# Tuning a helical minibinder against an SRPBCC family protein

The target is an SRPBCC family protein from a Chloroflexota bacterium, or possibly one domain of it.

Target sequence: MPSAEPRRGPQREAIEGGEDLATNERSVETTASPQAAWKIWSDASTWPEWNPDVQSMTLTGPFAAGTTGTMKTKQGTRAVQLTEVVPGKSFRLETTVIPLTRFAFECKVSPGSTGKTTLSQAIVVGGPLGGLVGGMMGKQIANTFPALLQGLARSAEKSEGRG

Starting binder, 78 residues: SSEAEILLRLFRRVMKEMAEEGKNISPKVEEYIYKILTSPNPDEVVEELAKSLSEEELKEFIMLLRMIQQMALEEEEQ

Structure prediction before any mutation:
């Protein structure tokens, strides 16, 4: 466990406070293999098919750290950047929703219960306003993740033709 | 910078639209929006406002910043 996971009221803390990371993560389990889930998640062109918030997602290069892109939603176009990618396991996608912040989505494929795969996504808000904004909005944002994770899970299961 | 100038213009538009709808914004919140958008040291401004604004004022502050960003996205699509 990270060394700074305090369980307390709404007091502000350093980035290692547990509220910023643990409460802002959601996960689902799937019968799809980790490889099938990763293949779909790391293929930006598939995102509109399974992610209800995305109209299009276009990257300027491979699904790798440093690659930038454009994501279209009903509320407009956003510039995005992949800042970390561990192939087959995890990635971090950053964008701006509020001035002076960096909204970072941390997405992970990991082992689940026996025979299953866990798909998880967390929101971390950095930048000068990151602590404040993350504390105020993080749970609301995280609550949108189950729908997209379930869409990803269904798409990955379908790609294996079984479920 | 040109980025700060754009955000300040959008801030003025947001304030004008709020006034036209009869919505009141705390003068303290308005001052901190201006301060955060124009300061060369935004971390110091954040430390100050976190101690100075009430919970209600912090919600207004974030709401206004979200409106500014949303308006910026709309202009990029024009």
């Amino acid at each position: 466990m990270p060394s700074a996971e305090p369980r307390r009221g709404p007091q502000r803390e350093a980035i290692e406070g547990g509220e910023d990371l643990a409460t802002n993560e959601r996960s689902v389990e799937t019968t799809a293999s980790p490889q099938a889930a990763w293949k779909i998640w790391s293929d930006a062109s598939t995102w509109p098919e399974w992610n209800p918030d995305v109209q299009s997602m276009t990257l300027t290069g491979p699904f790798a750290a440093g690659t930038t892109g454009t994501m279209k939603t009903k509320q407009g176009t956003r510039a995005v950047q992949l800042t970390e990618v561990v192939p087959g396991k995890s990635f971090r996608l950053e964008t701006t929703v509020i001035p002076l912040t960096r909204f970072a989505f941390e997405c992970k494929v990991s082992p689940g219960s026996t025979g299953k795969t866990t798909l998880s996504q967390a929101i971390v808000v950095g930048g000068p306003l990151g602590g404040l904004v993350g504390g105020m909005m993080g749970k609301q944002i995280a609550n949108t993740f189950p729908a997209l994770l379930q869409g990803l899970a269904r798409s990955a299961e379908k790609s294996e033709g079984r479920g | 910078s040109s980025e700060a100038e754009i955000l300040l213009r959008l801030f003025r538009r947001v304030m004008k639209e709020m006034a036209e709808e009869g919505k009141n914004i705390s003068p303290k919140v308005e001052e901190y929006i201006y301060k955060i958008l124009t300061s060369p040291n935004p971390d110091e401004v954040v430390e100050e406002l976190a101690k100075s604004l009430s919970e209600e004022e912090l919600k207004e502050f974030i709401m206004l910043l979200r409106m500014i960003q949303q308006m910026a996205l709309e202009e990029e699509e024009q």

The site is largely hydrophobic. On the target, Thr96, Val97, Ile98, Pro99 and Leu100 form a loop, while Pro128 leads into a helical patch containing Leu129, Leu132 and Met136. The starting binder meets both regions with helix 4, supported by its other helices.

All structures and binding effects here are computed, and none has been tested by experiment. Each step applies one or more swaps to the reference, the best design so far.

## Step 1: R66Y

Problem: Binder Arg66, on helix 4, lies against target Ile98. What does tyrosine do here?

Solution: The swap is predicted to be beneficial and enters the reference. Tyr66 rests on target Val97, and binder Gln70 gains a hydrogen bond to target Arg78, although binder Ile62 leaves target Met136. A neutral ring probably suits this nonpolar loop better than a charged side chain.

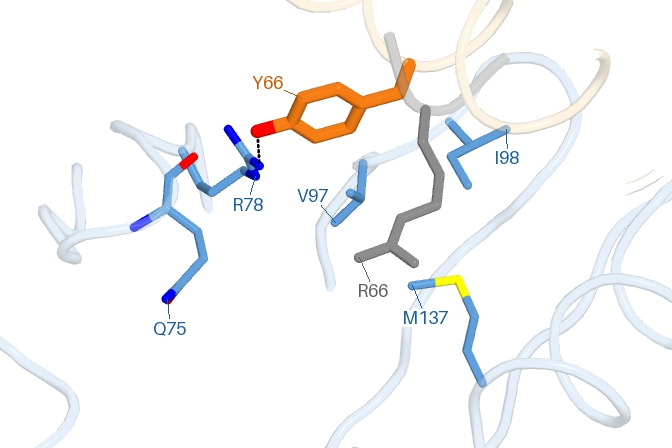
R66Y near target Val97, Ile98 and Arg78, with the old side chain gray, the new one orange and target residues blue. The close-ups each come from a single predicted structure, whose polar contacts are dashed; a bond that most other predictions lack is treated as absent in the text.

## Step 2: L65F

Problem: Binder Leu65, also on helix 4, contacts target Ile98. How does phenylalanine compare?

Solution: Predicted affinity is far lower, and the reference stands. No reliable binding arrangement emerges. Both residues are hydrophobic, so the trouble may be the ring's bulk and rigidity.

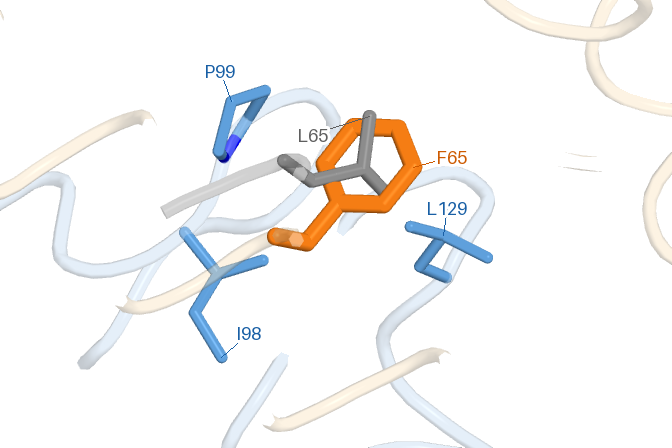
L65F beside target Ile98, Pro99 and Leu129.

## Step 3: L49V+L65W+Q69N

Problem: Binder Leu49 on helix 3 grazes target Leu132, Leu65 touches Ile98, and Gln69 on helix 4 lies along target Thr96, Val97 and Pro99. What follows from enlarging position 65 and shortening the others?

Solution: The combination is predicted to be strongly deleterious and is dropped. The complex cannot be modeled with confidence. Tryptophan may crowd the loop, as suspected for phenylalanine, but the swaps cannot be judged separately.

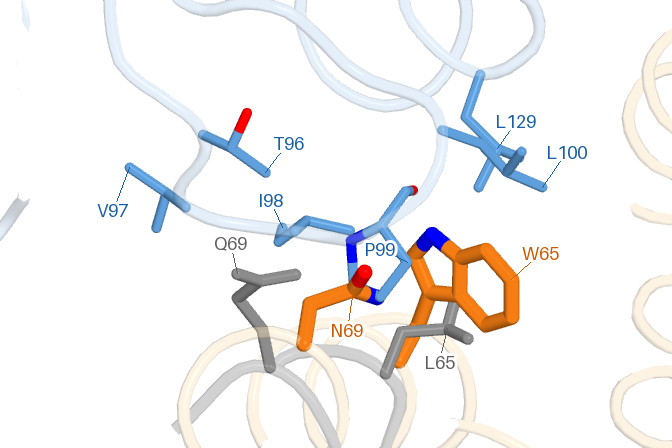
Q69N and L65W overlaid on the earlier pose, near target Thr96 to Leu100 and Leu129.

## Step 4: I62K

Problem: Binder Ile62 on helix 4 now sits against target Leu132. What is the effect of lysine?

Solution: Predicted affinity falls sharply, so isoleucine stays. The variant has no dependable docking position. Burying a charged amine among the target's hydrophobic side chains is probably costly.

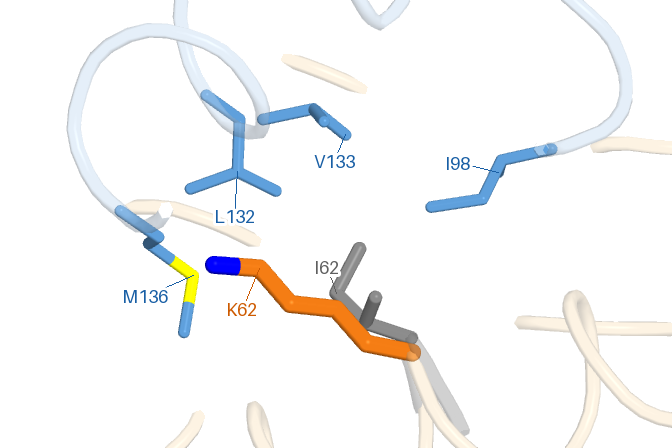
I62K overlaid on the earlier pose, near target Ile98, Leu132, Val133 and Met136.

## Step 5: L65N

Problem: Binder Leu65 contacts target Ile98. How does asparagine, similar in size but polar, fare?

Solution: It is predicted to be highly deleterious and is discarded. The binder's placement becomes uncertain. An amide gives up water when buried, and these nonpolar surroundings probably offer little in return.

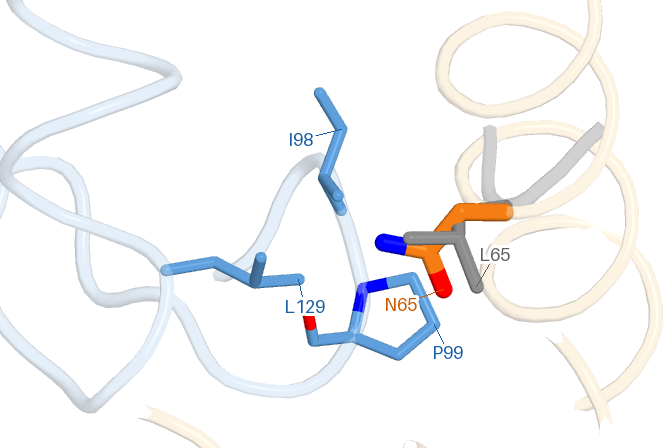
L65N overlaid on the earlier pose, beside target Ile98, Pro99 and Leu129.

## Step 6: V46T+A50E+L73R

Problem: On binder helix 3, Val46 touches target Leu129 and Ala50 has no stable partner. Leu73 on helix 4 brushes target Thr77 and Arg78. What happens when all become polar?

Solution: Predicted affinity is higher, and all three swaps are carried forward. Thr46 keeps the Leu129 contact, and Glu50 reaches Leu132. Arg73 hydrogen-bonds to the backbone of target Thr96 and lies against Arg78 despite their like charges. Binder Asp43 gains target Pro128, while Gln70 loses its bond to Arg78. Broader coverage may explain the gain, though no single swap can be credited.

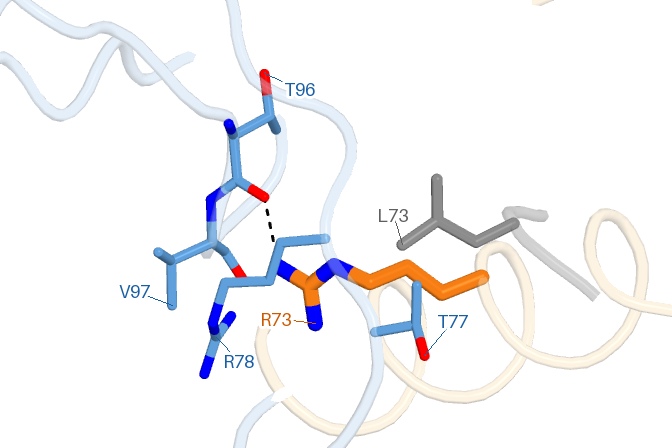
L73R near target Thr77, Arg78, Thr96 and Val97.

## Step 7: R73Y

Problem: Binder Arg73 lies against target Arg78 and bonds to the Thr96 backbone. What does tyrosine change?

Solution: Tyrosine is predicted to be beneficial and joins the reference. It retains both interactions and extends to target Ala79, although binder Glu77 loses a hydrogen bond to the backbone of target Thr77. The ring likely helps by covering the strand without repelling Arg78.

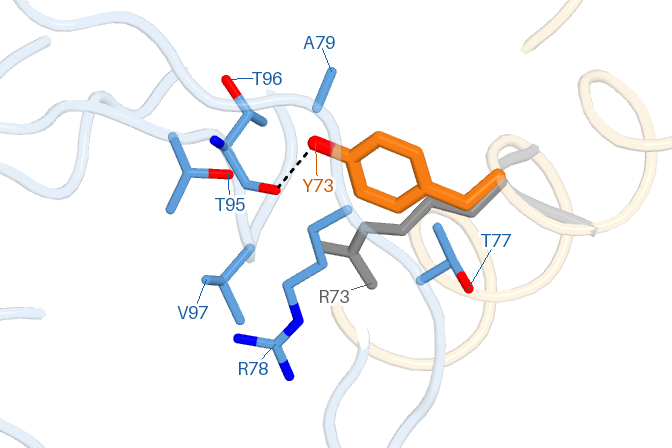
R73Y near target Arg78, Ala79 and Thr96.

## Step 8: Q70F

Problem: Binder Gln70 on helix 4 now hydrogen-bonds to the backbone of target Gln75. How does phenylalanine compare?

Solution: The swap is predicted to be neutral, and glutamine remains. Phe70 only skims target Gln75 and Gly76. The lost bond may be worth little, since water can replace exposed hydrogen bonds.

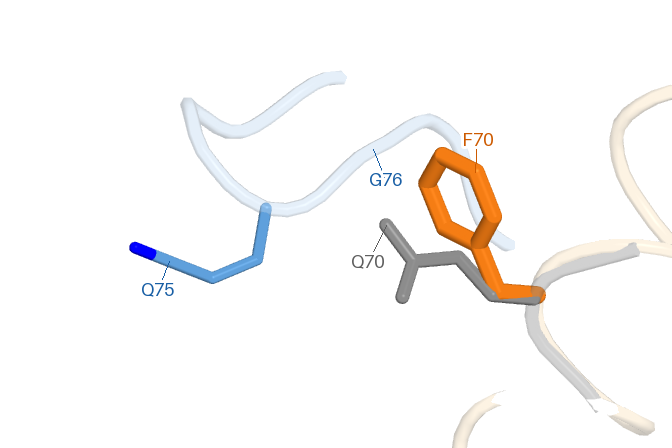
Q70F beside target Gln75 and Gly76.

## Step 9: L65Y

Problem: Binder Leu65 now touches target Ile98 and Pro99. What about tyrosine here?

Solution: Predicted affinity is much lower, and the swap is rejected. No trustworthy complex is obtained. Together with phenylalanine, this suggests that the space cannot accommodate a ring.

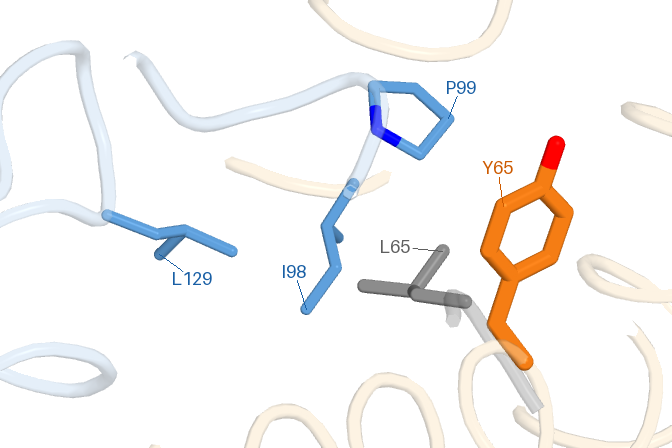
L65Y beside target Ile98, Pro99 and Leu129.

## Step 10: N24E

Problem: Binder Asn24 sits in a loop with no consistent target contact. Does adding negative charge matter?

Solution: Predicted affinity is essentially unchanged, so the reference keeps asparagine. Glu24 finds no steady partner either, and is probably too distant to matter.

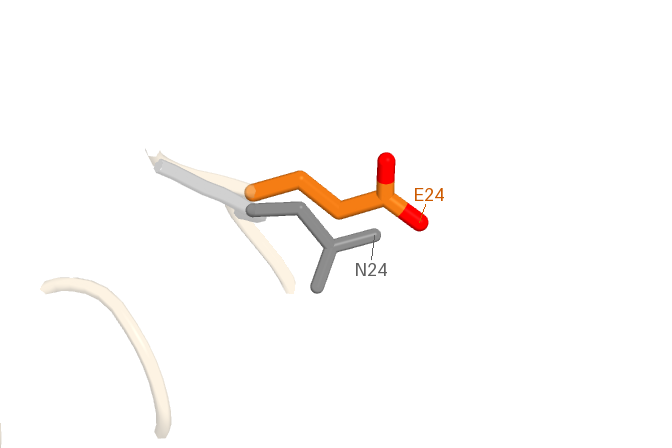
N24E, with no target residue close enough to be drawn.

## Step 11: E55F+L65M

Problem: Binder Glu55 on helix 4 has no lasting target contact, while Leu65 meets target Ile98 and Pro99. What do phenylalanine and methionine do together?

Solution: The pair is predicted to be beneficial and becomes the reference. Phe55 settles onto target Met136, and Met65 keeps Pro99 but not Ile98. Aromatic rings often pair well with methionine, and Met65's flexible chain may fit where rings do not. Their separate contributions are unknown.

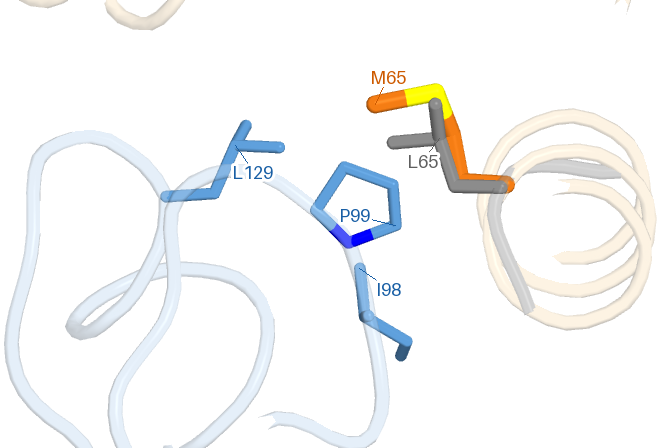
L65M near target Ile98, Pro99 and Leu129, with the old binder overlaid on the new pose.

## Step 12: E50Y+F55R

Problem: Binder Glu50 now forms a salt bridge with target Arg12 and touches Leu132, while Phe55 covers Met136. What results from moving the ring to position 50 and placing a charge at 55?

Solution: Predicted affinity drops steeply, and neither swap is kept. Tyr50 holds Leu132 without the salt bridge, and Arg55 scarcely reaches Met136. Binder Tyr66 also loses a hydrogen bond to the target Gln75 backbone. New contacts from binder Lys59 to Met136 and Ile62 to Val133 apparently cannot offset these losses.

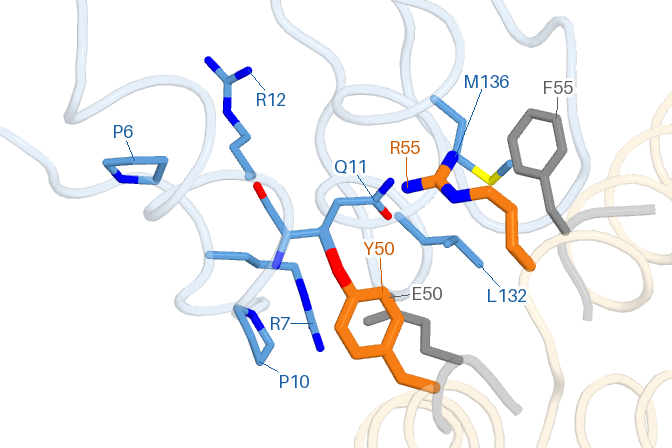
E50Y and F55R near target Arg12, Leu132 and Met136.

## Step 13: F61W+I68V+E77A

Problem: On binder helix 4, Phe61 contacts target Leu129, Ile68 grazes Pro99, and Glu77 touches Thr77. How do a larger ring and two shorter side chains fare?

Solution: The set is predicted to be strongly deleterious and is not adopted. Trp61 keeps Leu129 and Val68 meets Pro99, but Ala77 loses contact. Binder Thr46 gains Leu132 and Tyr66 gains Ile98, while target Pro128 loses binder Asp43 and its backbone hydrogen bond with Thr46. The larger ring may displace helix 3, though the contacts do not clearly explain so large a drop.

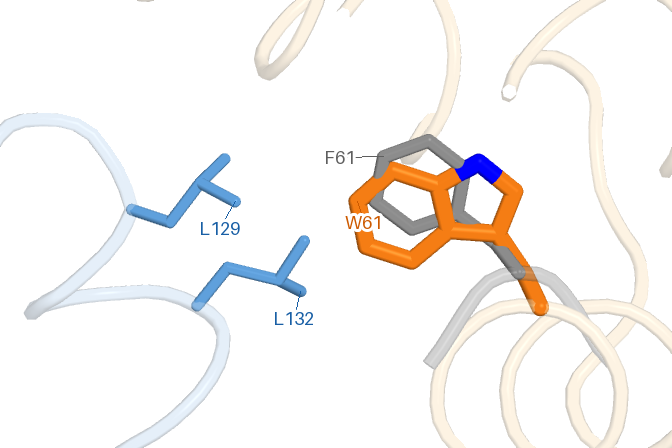
F61W beside target Leu129 and Leu132.

## Step 14: P42D+Q69V+E77V

Problem: Binder Pro42 on helix 3 rests on target Pro128, Gln69 spans Thr96, Val97 and Pro99, and Glu77 touches Thr77. What do aspartate and two valines do?

Solution: Predicted affinity is far lower, leaving the reference in place. The binding mode is unresolved. Aspartate puts charge against a nonpolar ring, and valine has shorter reach and favors helices less, so several causes are plausible.

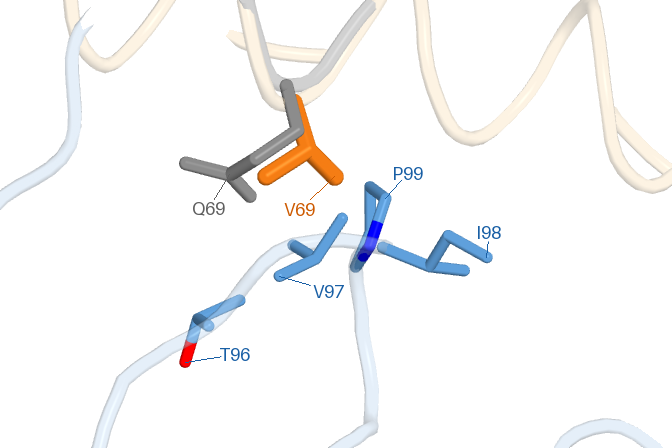
Q69V overlaid on the earlier pose, beside target Thr96, Val97, Ile98 and Pro99.

## Step 15: F55Y

Problem: Binder Phe55 covers target Met136. Does adding a hydroxyl matter?

Solution: The predicted effect is neutral, and phenylalanine stays. Tyr55 keeps Met136, and binder Ile62 picks up target Val133. The shared ring appears to be what counts.

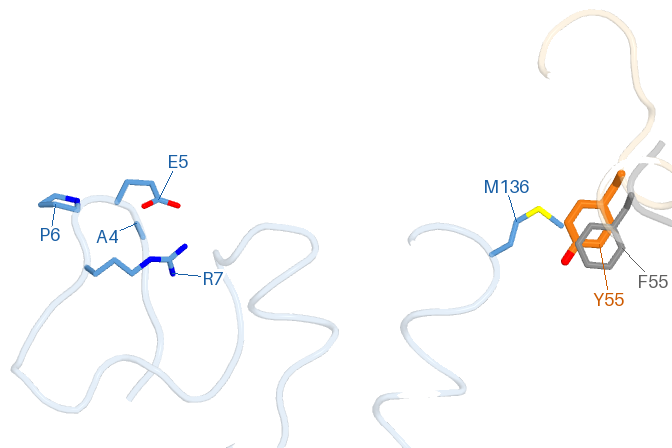
F55Y near target Met136 and Ala4 to Arg7.

## Step 16: F55V+Q69E

Problem: Binder Phe55 contacts target Met136, and Gln69 lies along Thr96, Val97 and Pro99. What follows from shrinking one and charging the other?

Solution: The pair is predicted to be deleterious and is set aside. Val55 hardly touches Met136, while Glu69 keeps the loop contacts and adds Ile98. Reduced cover of Met136, a partly buried carboxylate, or both could be responsible.

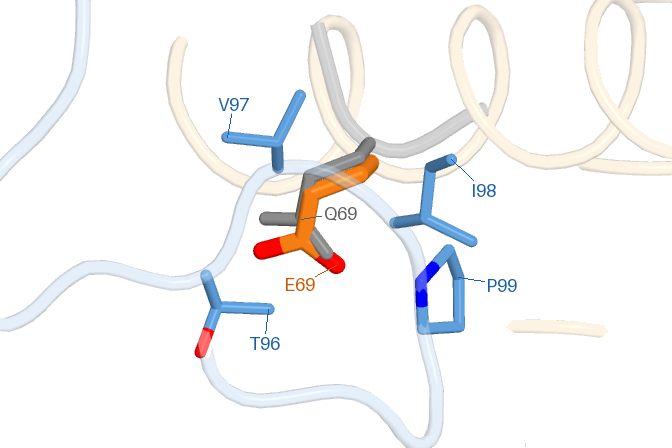
Q69E beside target Thr96, Val97, Ile98 and Pro99.

## Step 17: F55M+L58P+F61L

Problem: Along binder helix 4, Phe55 contacts target Met136, Leu58 meets Leu132 and Met136, and Phe61 touches Leu129. How do these nonpolar replacements compare?

Solution: Predicted affinity is much lower, and the reference holds. Pro58 keeps its partners, but Met55 and Leu61 lose theirs. Target Leu100 exchanges binder Ile36 for Pro42, while binder Thr46 settles on Pro128 and Lys59 on Met136. The missing rings probably weaken packing, and proline may distort the helix.

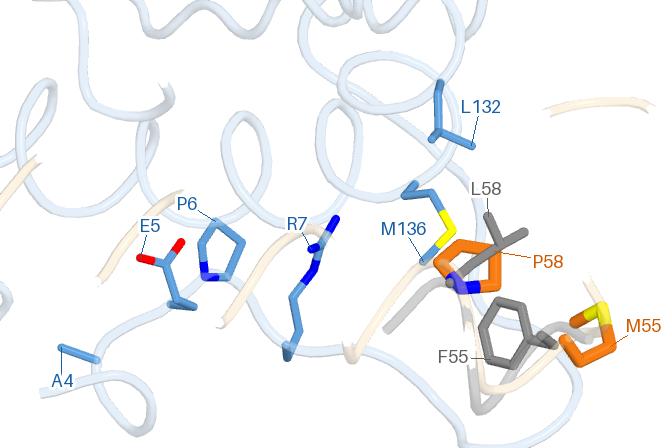
L58P and F55M near target Leu132, Met136 and Ala4 to Arg7.

## Step 18: L7D+F61Y+M65L

Problem: Binder Leu7 on helix 1 and Met65 both contact target Pro99, and Phe61 contacts Leu129. What happens with aspartate at 7, tyrosine at 61 and leucine back at 65?

Solution: These swaps are predicted to be highly deleterious and are not retained. Asp7 and Tyr61 only brush their partners, while Leu65 meets Ile98 and Pro99. Since earlier references carry leucine at 65, the new polar groups at hydrophobic contacts are the likelier cause.

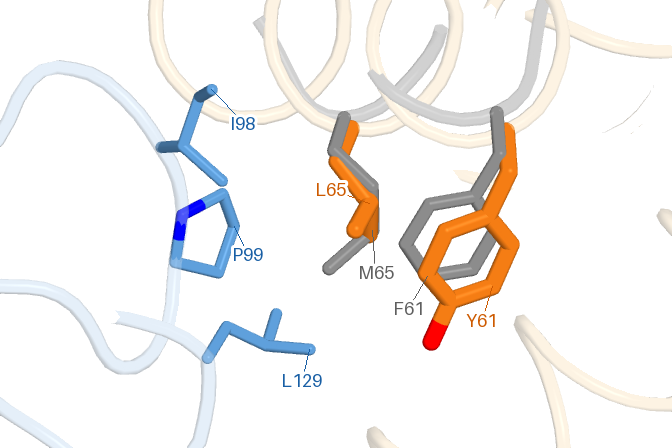
M65L and F61Y near target Ile98, Pro99 and Leu129.

## The resulting design

The best design is the reference from step 11, carrying V46T+A50E+E55F+L65M+R66Y+L73Y. Its interface is modeled with confidence, and its predicted affinity is far higher than that of the start.

Final sequence: SSEAEILLRLFRRVMKEMAEEGKNISPKVEEYIYKILTSPNPDEVTEELEKSLSFEELKEFIMLMYMIQQMAYEEEEQ

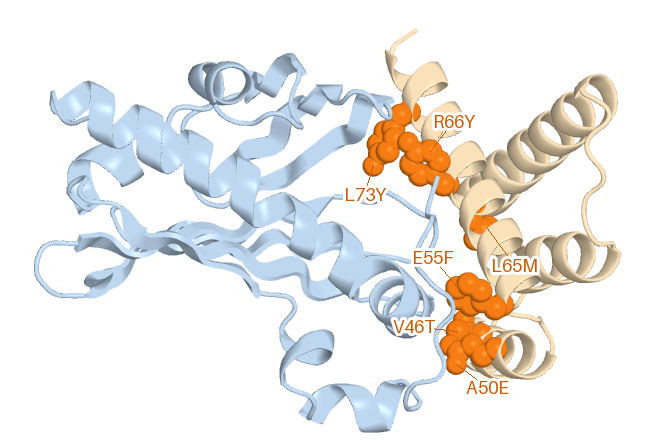
The final complex, with the target pale blue, the binder pale orange and side chains that differ from the start as orange spheres.

## What this target wants from a binder

The predictions favor hydrophobic cover of the target's helical patch: Phe61 and Ile36 on Leu129, Leu58 on Leu132 and Met136, and phenylalanine or tyrosine at binder position 55 on Met136. Binder Pro42 and Asp43 meet target Pro128, Thr46 bonds to its backbone, and Glu50 pairs with target Arg12.

At the target's Thr96 to Leu100 loop, they favor Leu7 and methionine or leucine at 65 against Pro99, Tyr66 on Val97, and a neutral Gln69 alongside. On the neighboring strand, Tyr73 is preferred to arginine beside target Arg78. Binder positions 24 and 70 tolerate the swaps tried.

The clearest things to avoid are rings or asparagine at binder position 65 and lysine at 62. Charge at 7, 42 or 69, replacing Phe61, losing the ring at 55 or the salt bridge at 50, and proline at 58 also look unfavorable in the predictions, although each is seen only alongside other swaps.